# Recognition of an anti-sigma factor antagonist by a helical minibinder

The starting design is a 77-residue minibinder that rests its third and fourth helices against an anti-sigma factor antagonist from Actinomycetota. All structures and effects described here are a model's predictions, plausible but unverified by experiment.

Target sequence: MEFAVTASFEGDLQVVATQGDLDVHAAPQLSSILMPLVQPGSKVVIEMSRTPFMDSSGLAAIVEAGAKARDVDGYLCLAAPGDRVGKVLEITGVDTLIDVFDSLESAQLGR

Starting binder sequence: MERRRVFNLKKVLRYFKGNEESIEELEKAIENADLSSEEKERFVEILRFLKEEFGDDGGIDVVILIVRFILRRRKRQ

Predicted starting complex, target first:
Amino acid sequence: MEFAVTASFEGDLQVVATQGDLDVHAAPQLSSILMPLVQPGSKVVIEMSRTPFMDSSGLAAIVEAGAKARDVDGYLCLAAPGDRVGKVLEITGVDTLIDVFDSLESAQLGR
Amino acid sequence: MERRRVFNLKKVLRYFKGNEESIEELEKAIENADLSSEEKERFVEILRFLKEEFGDDGGIDVVILIVRFILRRRKRQ
């Protein structure tokens, strides 16, 4: 299955939805769409319900985007990671740096 | 404080990948950062986890980015 990323608005939230594995080939595609959206005052969520696997390249892209968001006083969070992706976020402690929500709805309410 | 120390750490770590010598150099570079002993031990465990989980050395870059994030956040305090 080919990796795909789309960006859309849901209210005031920019939703970046990923589909497929977030690996070395996918990470540049995600960054090319994601990084320009991370701006002062922006509110961006990466919706990951259709991304069952993430490797180090994918994780690096997410951490880098989160760091940019903090640097520019924007906001980045993650929504609906599966169990495997969520475990990686927990063990690495990335979930203490970037807010992680169980669903897109939770991300809309919890910010 | 000057971001040049953080930049130099990142530069050094980019050149060390793929073997135990590179990992050792990475661990030494992390110890030069302003981190507690507990934080340094946690990053070593994260490196081991990522290497075992993904089977490559990509976790080196991840840990560099995480350390930068934490130190940047502390400087804003």
């Amino acid at each position: 299955m080919e990796f795909a990323v789309t960006a859309s608005f849901e209210g005031d939230l920019q939703v970046v939805a990923t589909q497929g594995d977030l690996d070395v080939h996918a990470a540049p595609q995600l960054s090319s769409i994601l990084m320009p959206l991370v701006q002062p005052g922006s509110k961006v969520v990466i919706e990951m319900s259709r991304t069952p696997f993430m490797d180090s390249s994918g994780l690096a892209a997410i951490v880098e985007a989160g760091a940019k968001a903090r640097d520019v006083d924007g906001y980045l969070c993650l929504a609906a990671p599966g169990d495997r992706v969520g475990k990686v976020l927990e063990i690495t402690g990335v979930d203490t740096l970037i807010d992680v929500f169980d669903s897109l709805e939770s991300a809309q309410l919890g910010r | 404080m000057e971001r040049r120390r953080v930049f130099n750490l990142k530069k050094v770590l980019r050149y060390f990948k793929g073997n135990e010598e590179s990992i050792e150099e990475l661990e030494k570079a992390i110890e030069n950062a302003d981190l507690s002993s507990e934080e340094k031990e946690r990053f070593v465990e994260i490196l081991r986890f990522l290497k075992e989980e993904f089977g490559d050395d990509g976790g080196i870059d991840v840990v560099i980015l995480i350390v930068r994030f934490i130190l940047r956040r502390r400087k804003r305090q």

Residues belong to the binder unless marked as the target's. On helix 3, I46, F49 and L50 gather around target T92, E53 pairs with target R84, and F54 lies against the target stretch from F53 to S56. On helix 4, V62, L65, I66 and F69 cover a largely nonpolar surface that includes target A60, V63, A67 and L97. Beyond them, R72, R73 and R76 meet target D71, R70 and D73, respectively.

Each design is compared with its parent, the best design up to that point.

## Design 1: E53Q and F69L

Introducing E53Q and F69L into the binder decreases its predicted affinity. Neutral glutamine gives up the salt bridge to target R84. Leucine keeps target A67 and L97 and meets R70, but leaves G66. Either the lost charge or the lost ring could be responsible, and the starting design remains the parent.

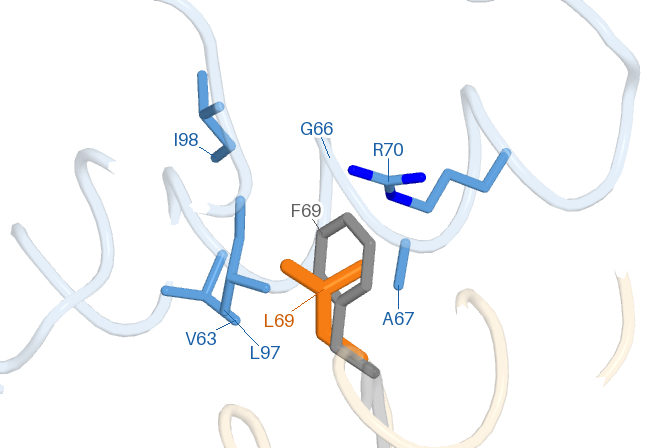
F69L beside target G66, A67, R70 and L97, with the old side chain gray, the new one orange and target residues blue. These views use one predicted model apiece and draw its polar contacts as dashes; the description keeps to bonds found in a majority of the models.

## Design 2: E2S and R73I

With E2S and R73I installed, the design is expected to prove a superior binder. Position 2 has no lasting contact before or after. Isoleucine still leans on target R70, losing the arginine's hydrogen bond to the backbone of target T96 but ending a close approach of positive charges. Relief of that repulsion probably outweighs the lost bond. This design becomes the parent.

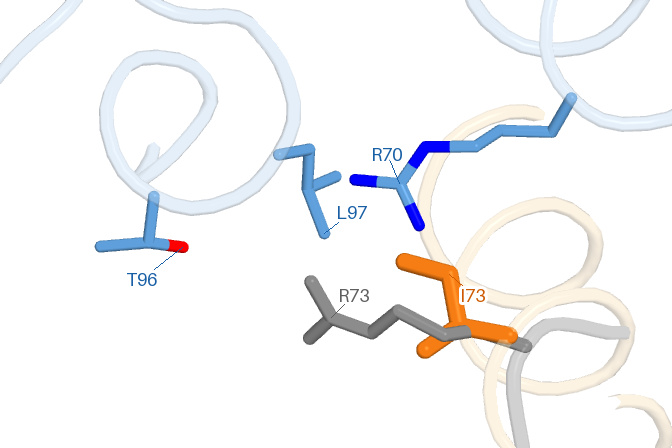
R73I with target R70, T96 and L97.

## Design 3: L50R and I66V

L50R with I66V: a far worse binder, by prediction. In the parent, L50 touches target T92, and I66 spans target V63 and V94. The variant cannot be placed reliably, so its contacts are unknown. A charge in a nonpolar patch and a shortened side chain could each spoil the fit. Neither is kept.

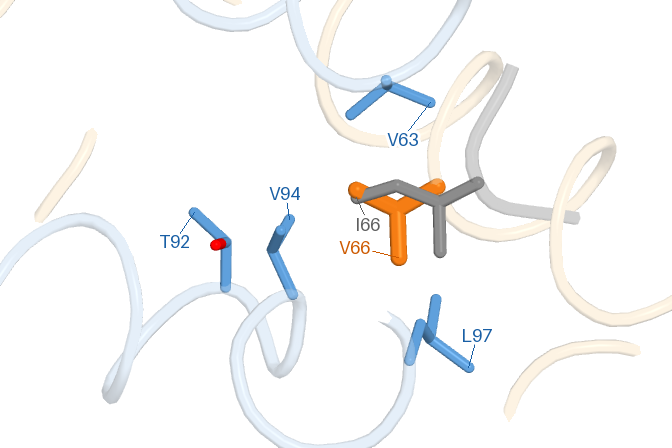
I66V among target V63, T92, V94 and L97.

## Design 4: D57E and R72K

Predicted binding after D57E and R72K: about unchanged, tentatively. Lysine reproduces arginine's packing on target A67 and D71 and its salt bridge to the latter, suggesting that either cation serves. E57 newly grazes target S56, while F54 and V62 lose that residue and L50 loses target T92, with little apparent net effect. The parent stands.

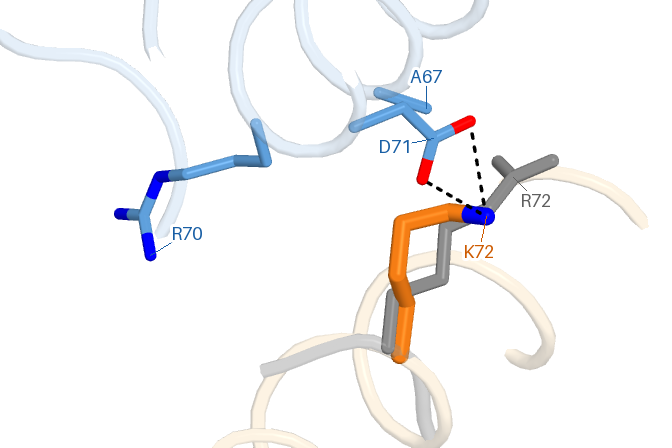
R72K with target A67, R70 and D71.

## Design 5: F49W and L50Y

The F49W and L50Y changes seem to hurt modelled binding greatly. The parent's F49 fits against target V88, I91 and T92, with L50 sharing the threonine. No dependable binding arrangement emerges for the variant, perhaps because two enlarged neighbours crowd this target helix. Both changes are dropped.

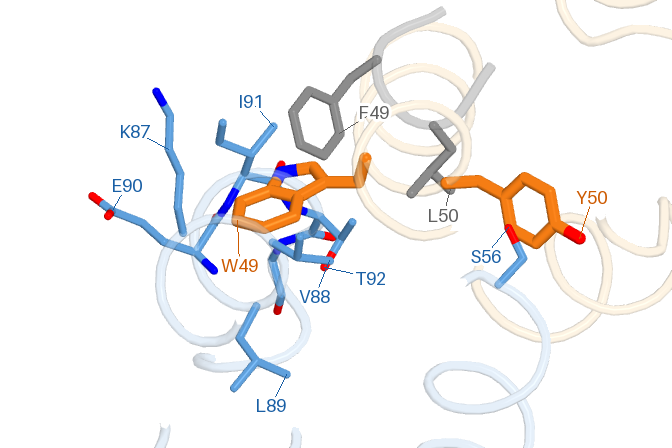
F49W and L50Y, overlaid on the parent's pose, near target V88, I91 and T92.

## Design 6: V62R and F69L

For V62R with F69L, the predicted call is far worse. V62 ordinarily nestles against target S56, L59 and A60, while the F69 ring covers target G66, A67, R70, L97 and I98. The variant's position is uncertain. Arginine is probably too long and polar for the valine's site, and leucine may underfill the ring's. The parent is retained.

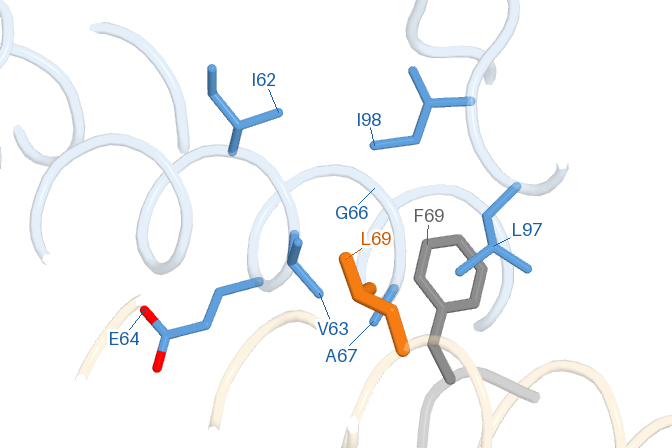
F69L, overlaid on the parent's pose, near target G66, A67, L97 and I98.

## Design 7: V62I and R76T

Introducing V62I and R76T sharply decreases computed affinity. Isoleucine keeps the valine's partners, target S56, L59 and A60, but threonine loses the salt bridge to target D73, and I66 parts from target V63. The missing ion pair may be the cause, or the added bulk may nudge helix 4 outward. Neither change carries forward.

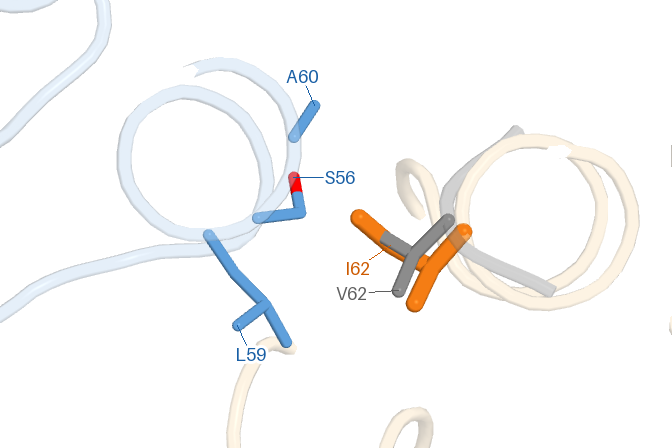
V62I against target S56, L59 and A60.

## Design 8: G58T and F69V

With G58T and F69V installed, the design is predicted to prove a much inferior binder. G58 only brushes target S56 in the parent, and the variant finds no convincing seat. Threonine adds bulk where there may be little room, and valine probably cannot bridge target A67 and L97 as the ring does. The parent stays.

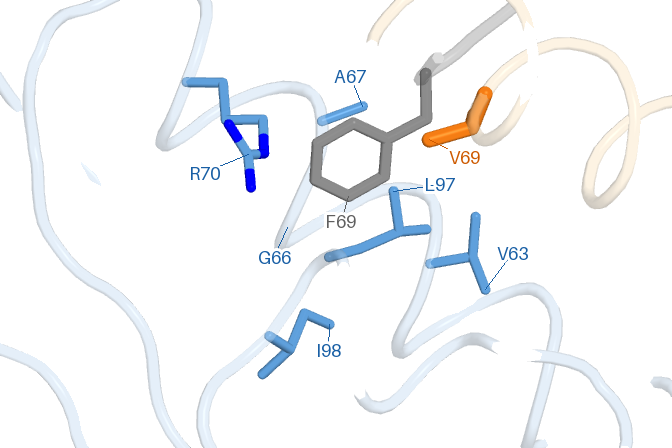
F69V facing target G66, A67, R70, L97 and I98.

## Design 9: L50T and L65N

L50T with L65N: a far worse binder in the model. The parent's leucines cover target T92 and target A60, V63 and E64, respectively. The new contacts cannot be assigned, but shorter, more polar side chains would bury less nonpolar surface and cost more to strip of water. Both are discarded.

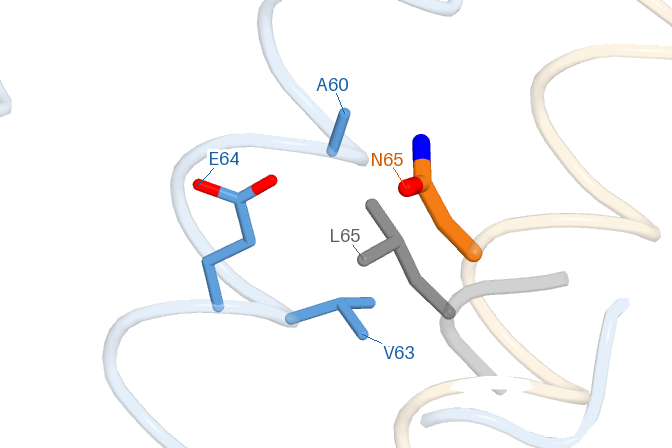
L65N beside target A60, V63 and E64.

## Design 10: I46N and R72K

Predicted binding after I46N and R72K: greatly reduced, tentatively. No trustworthy complex results. Since lysine preserves the pairing with target D71 in design 4, suspicion falls on asparagine, which puts a polar amide where I46 meets target T92. The parent is unchanged.

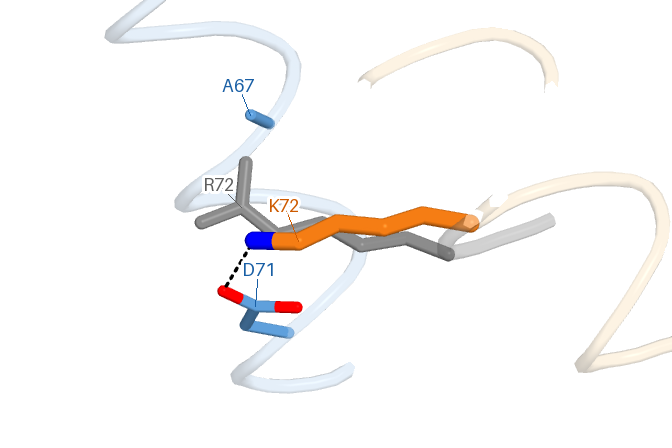
R72K beside target A67 and D71.

## Design 11: E53D and R76Q

The E53D and R76Q changes seem to hurt predicted binding severely. The original residues form salt bridges at opposite ends of the interface, with target R84 and D73. The variant has no well-defined placement. Aspartate keeps the charge but may fall short of its partner, and glutamine has no charge to offer. Neither is adopted.

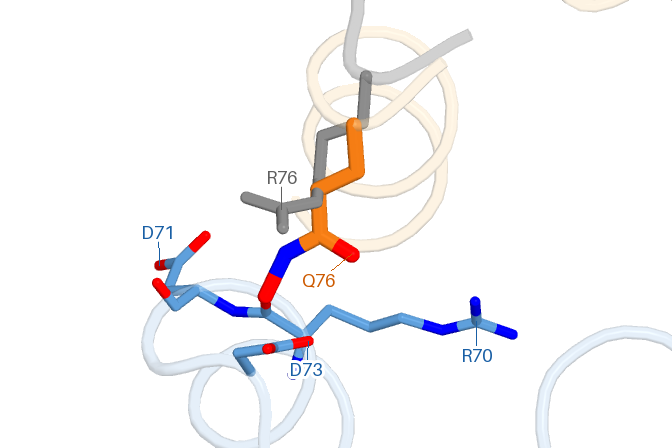
R76Q near target R70, D71 and D73.

## Design 12: F49Y and R72K

For F49Y with R72K, the predicted call is better. Tyrosine holds target I91 and T92 but releases V88, while lysine keeps arginine's contacts with target A67 and D71. Design 4 makes tyrosine the likelier contributor, perhaps because its hydroxyl suits a partly exposed site, but neither change is isolated and the contacts do not explain the gain. This design becomes the parent.

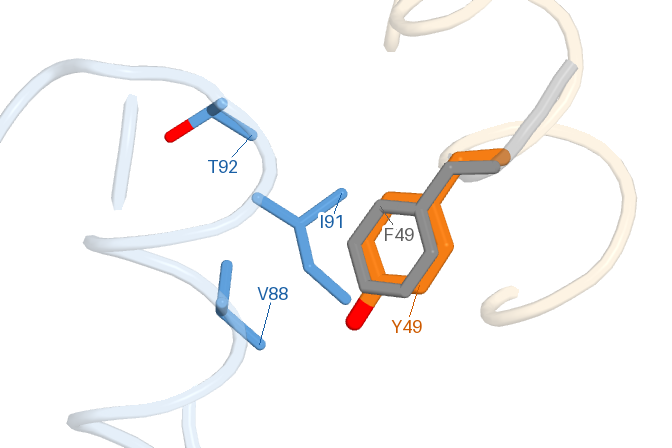
F49Y against target V88, I91 and T92.

## Design 13: L65K and K75E

Introducing L65K and K75E greatly decreases expected affinity. K65 keeps target A60 but trades target V63 for E64, and both Y49 and L50 lose target T92. Position 75 has no stable partner in either form. An acidic neighbour apparently fails to repay the loss of leucine's nonpolar packing. The parent stands.

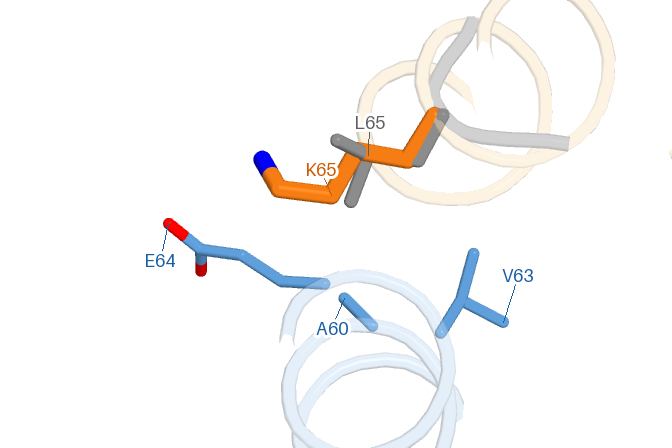
L65K with target A60, V63 and E64.

## Design 14: L13Y and Y49F

With L13Y and Y49F installed, the design is expected to prove a roughly equivalent binder. Position 13 stays off the interface. Phenylalanine regains target V88 and loses T92. Elsewhere, D56 gains a hydrogen bond to target S56 and L65 reaches target E64, which may offset any cost of removing the hydroxyl. The parent is kept.

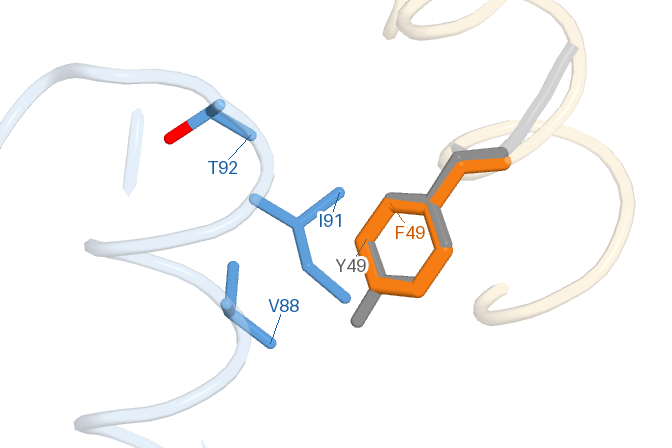
Y49F beside target V88, I91 and T92.

## Design 15: F69L and R76N

F69L with R76N: a far worse binder, as computed. The changes remove both the ring lying between target G66 and L97 and the charge that pairs with target D73. The model cannot settle on a bound position, plausibly because helix 4 is loosened at both places. Neither change is retained.

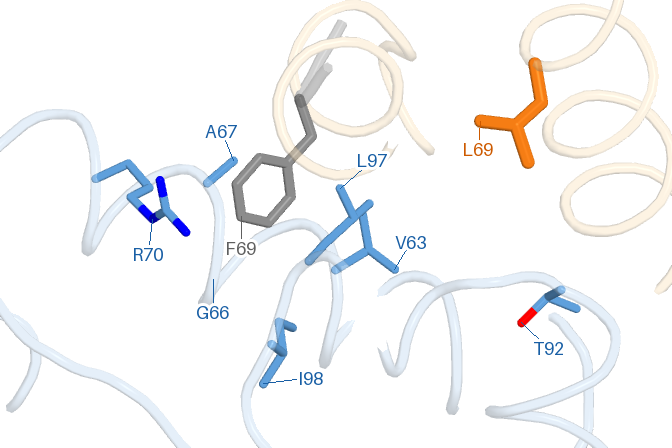
F69L, superimposed on the parent's pose, among target G66, A67, R70, L97 and I98.

## Design 16: Y49F and K75E

Predicted binding after Y49F and K75E: reduced, tentatively. Phenylalanine keeps target I91 and T92 and adds V88, and position 75 remains without a steady partner, so the contacts do not account for the decline. The hydroxyl may matter, or glutamate may weaken long-range attraction to target D71 and D73. The parent stays.

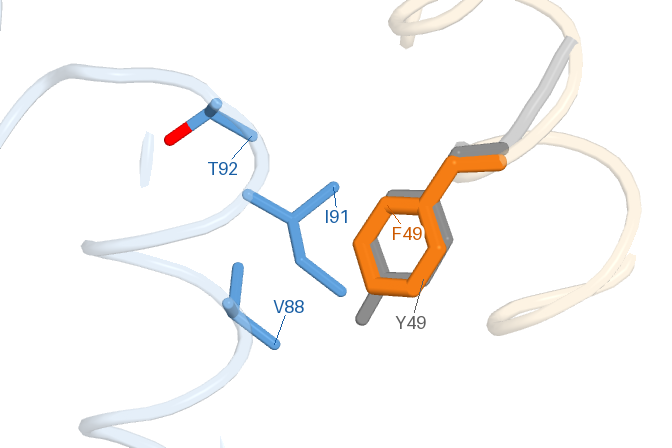
Y49F with target V88, I91 and T92.

## Design 17: F54K and F69I

The F54K and F69I changes seem to hurt badly in the prediction. The parent's F54 lies along target F53, M54, D55 and S56, and F69 covers the patch around target G66. The variant lacks a credible docking arrangement. Neither flexible, charged lysine nor branched isoleucine is likely to replace a flat aromatic face, and both are dropped.

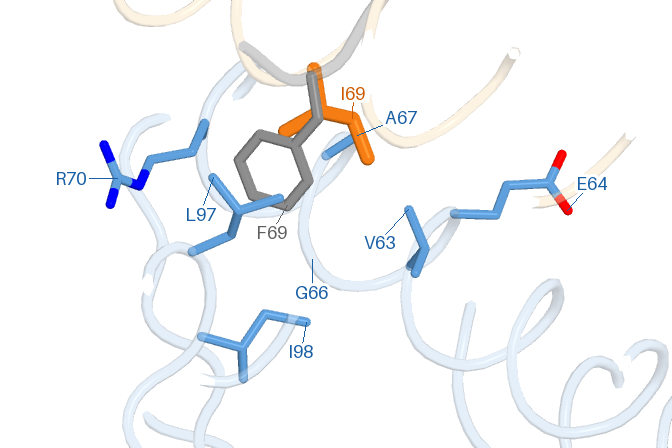
F69I, superimposed on the parent's pose, near target G66, A67, R70, L97 and I98.

## Design 18: Y49F and L50T

For Y49F with L50T, the predicted call is far worse. Both parent residues touch target T92, whereas the variant's contacts are unresolved. Y49F accompanies milder outcomes in designs 14 and 16, so the likelier cause is threonine, which may pack poorly and favors a helix less than leucine does. The parent is retained.

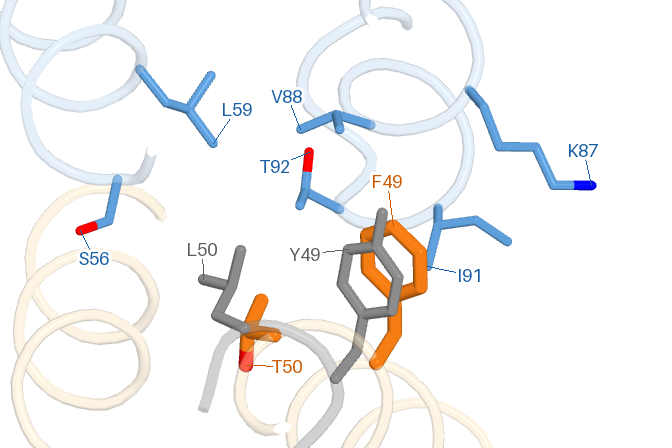
Y49F and L50T near target V88, I91 and T92.

## Design 19: I46W and G58T

Introducing I46W and G58T steeply decreases predicted affinity. Both add bulk, one where I46 meets target T92 and the other where G58 skims target S56. Crowding is a reasonable inference, although no reliable complex is available to show it. Neither change is kept.

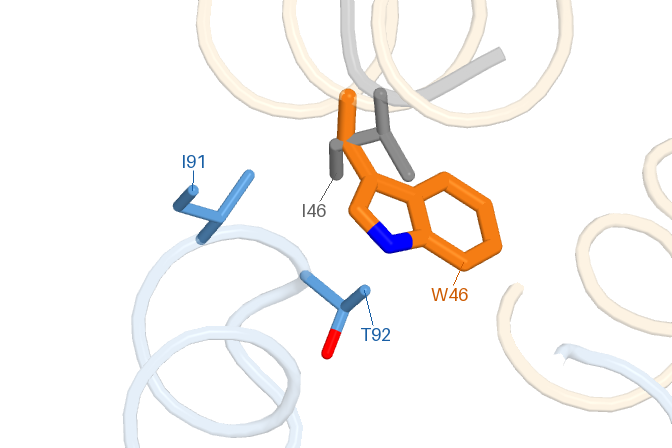
I46W beside target I91 and T92.

## What the target wants from a binder

The best design overall is design 12, which carries E2S, F49Y, R72K and R73I. It is predicted to bind better than the start, and its interface is modelled with confidence.

Final binder sequence: MSRRRVFNLKKVLRYFKGNEESIEELEKAIENADLSSEEKERFVEILRYLKEEFGDDGGIDVVILIVRFILKIRKRQ

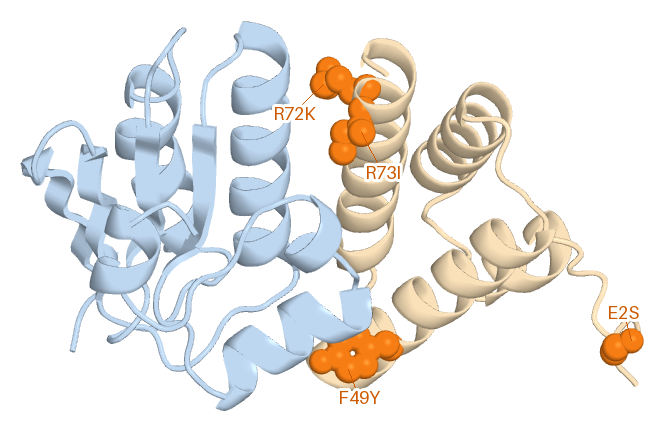
The final complex, with the target pale blue, the binder pale orange and side chains that differ from the start as orange spheres.

Because the changes come in pairs, preferences at single positions are inferences. On helix 3, the predictions favor medium-sized aliphatic residues, I46 and L50, around target T92, and an aromatic F54 along the target loop leading into S56. Position 49 suits tyrosine or phenylalanine, with a possible edge for tyrosine. On helix 4, they favor compact V62, nonpolar L65 and I66 over target V63, and the full F69 ring between target G66 and L97.

At the margins, the predictions favor complementary charges on long side chains: E53 for target R84, lysine or arginine at 72 for target D71, and R76 for target D73. An uncharged residue such as isoleucine suits position 73, opposite target R70.

The features to avoid, by these predictions, are charged or small polar residues in the nonpolar center, extra bulk at 46, 50, 58 or 62, an aliphatic replacement for F69, broken salt bridges at the ends, and a positive charge against target R70.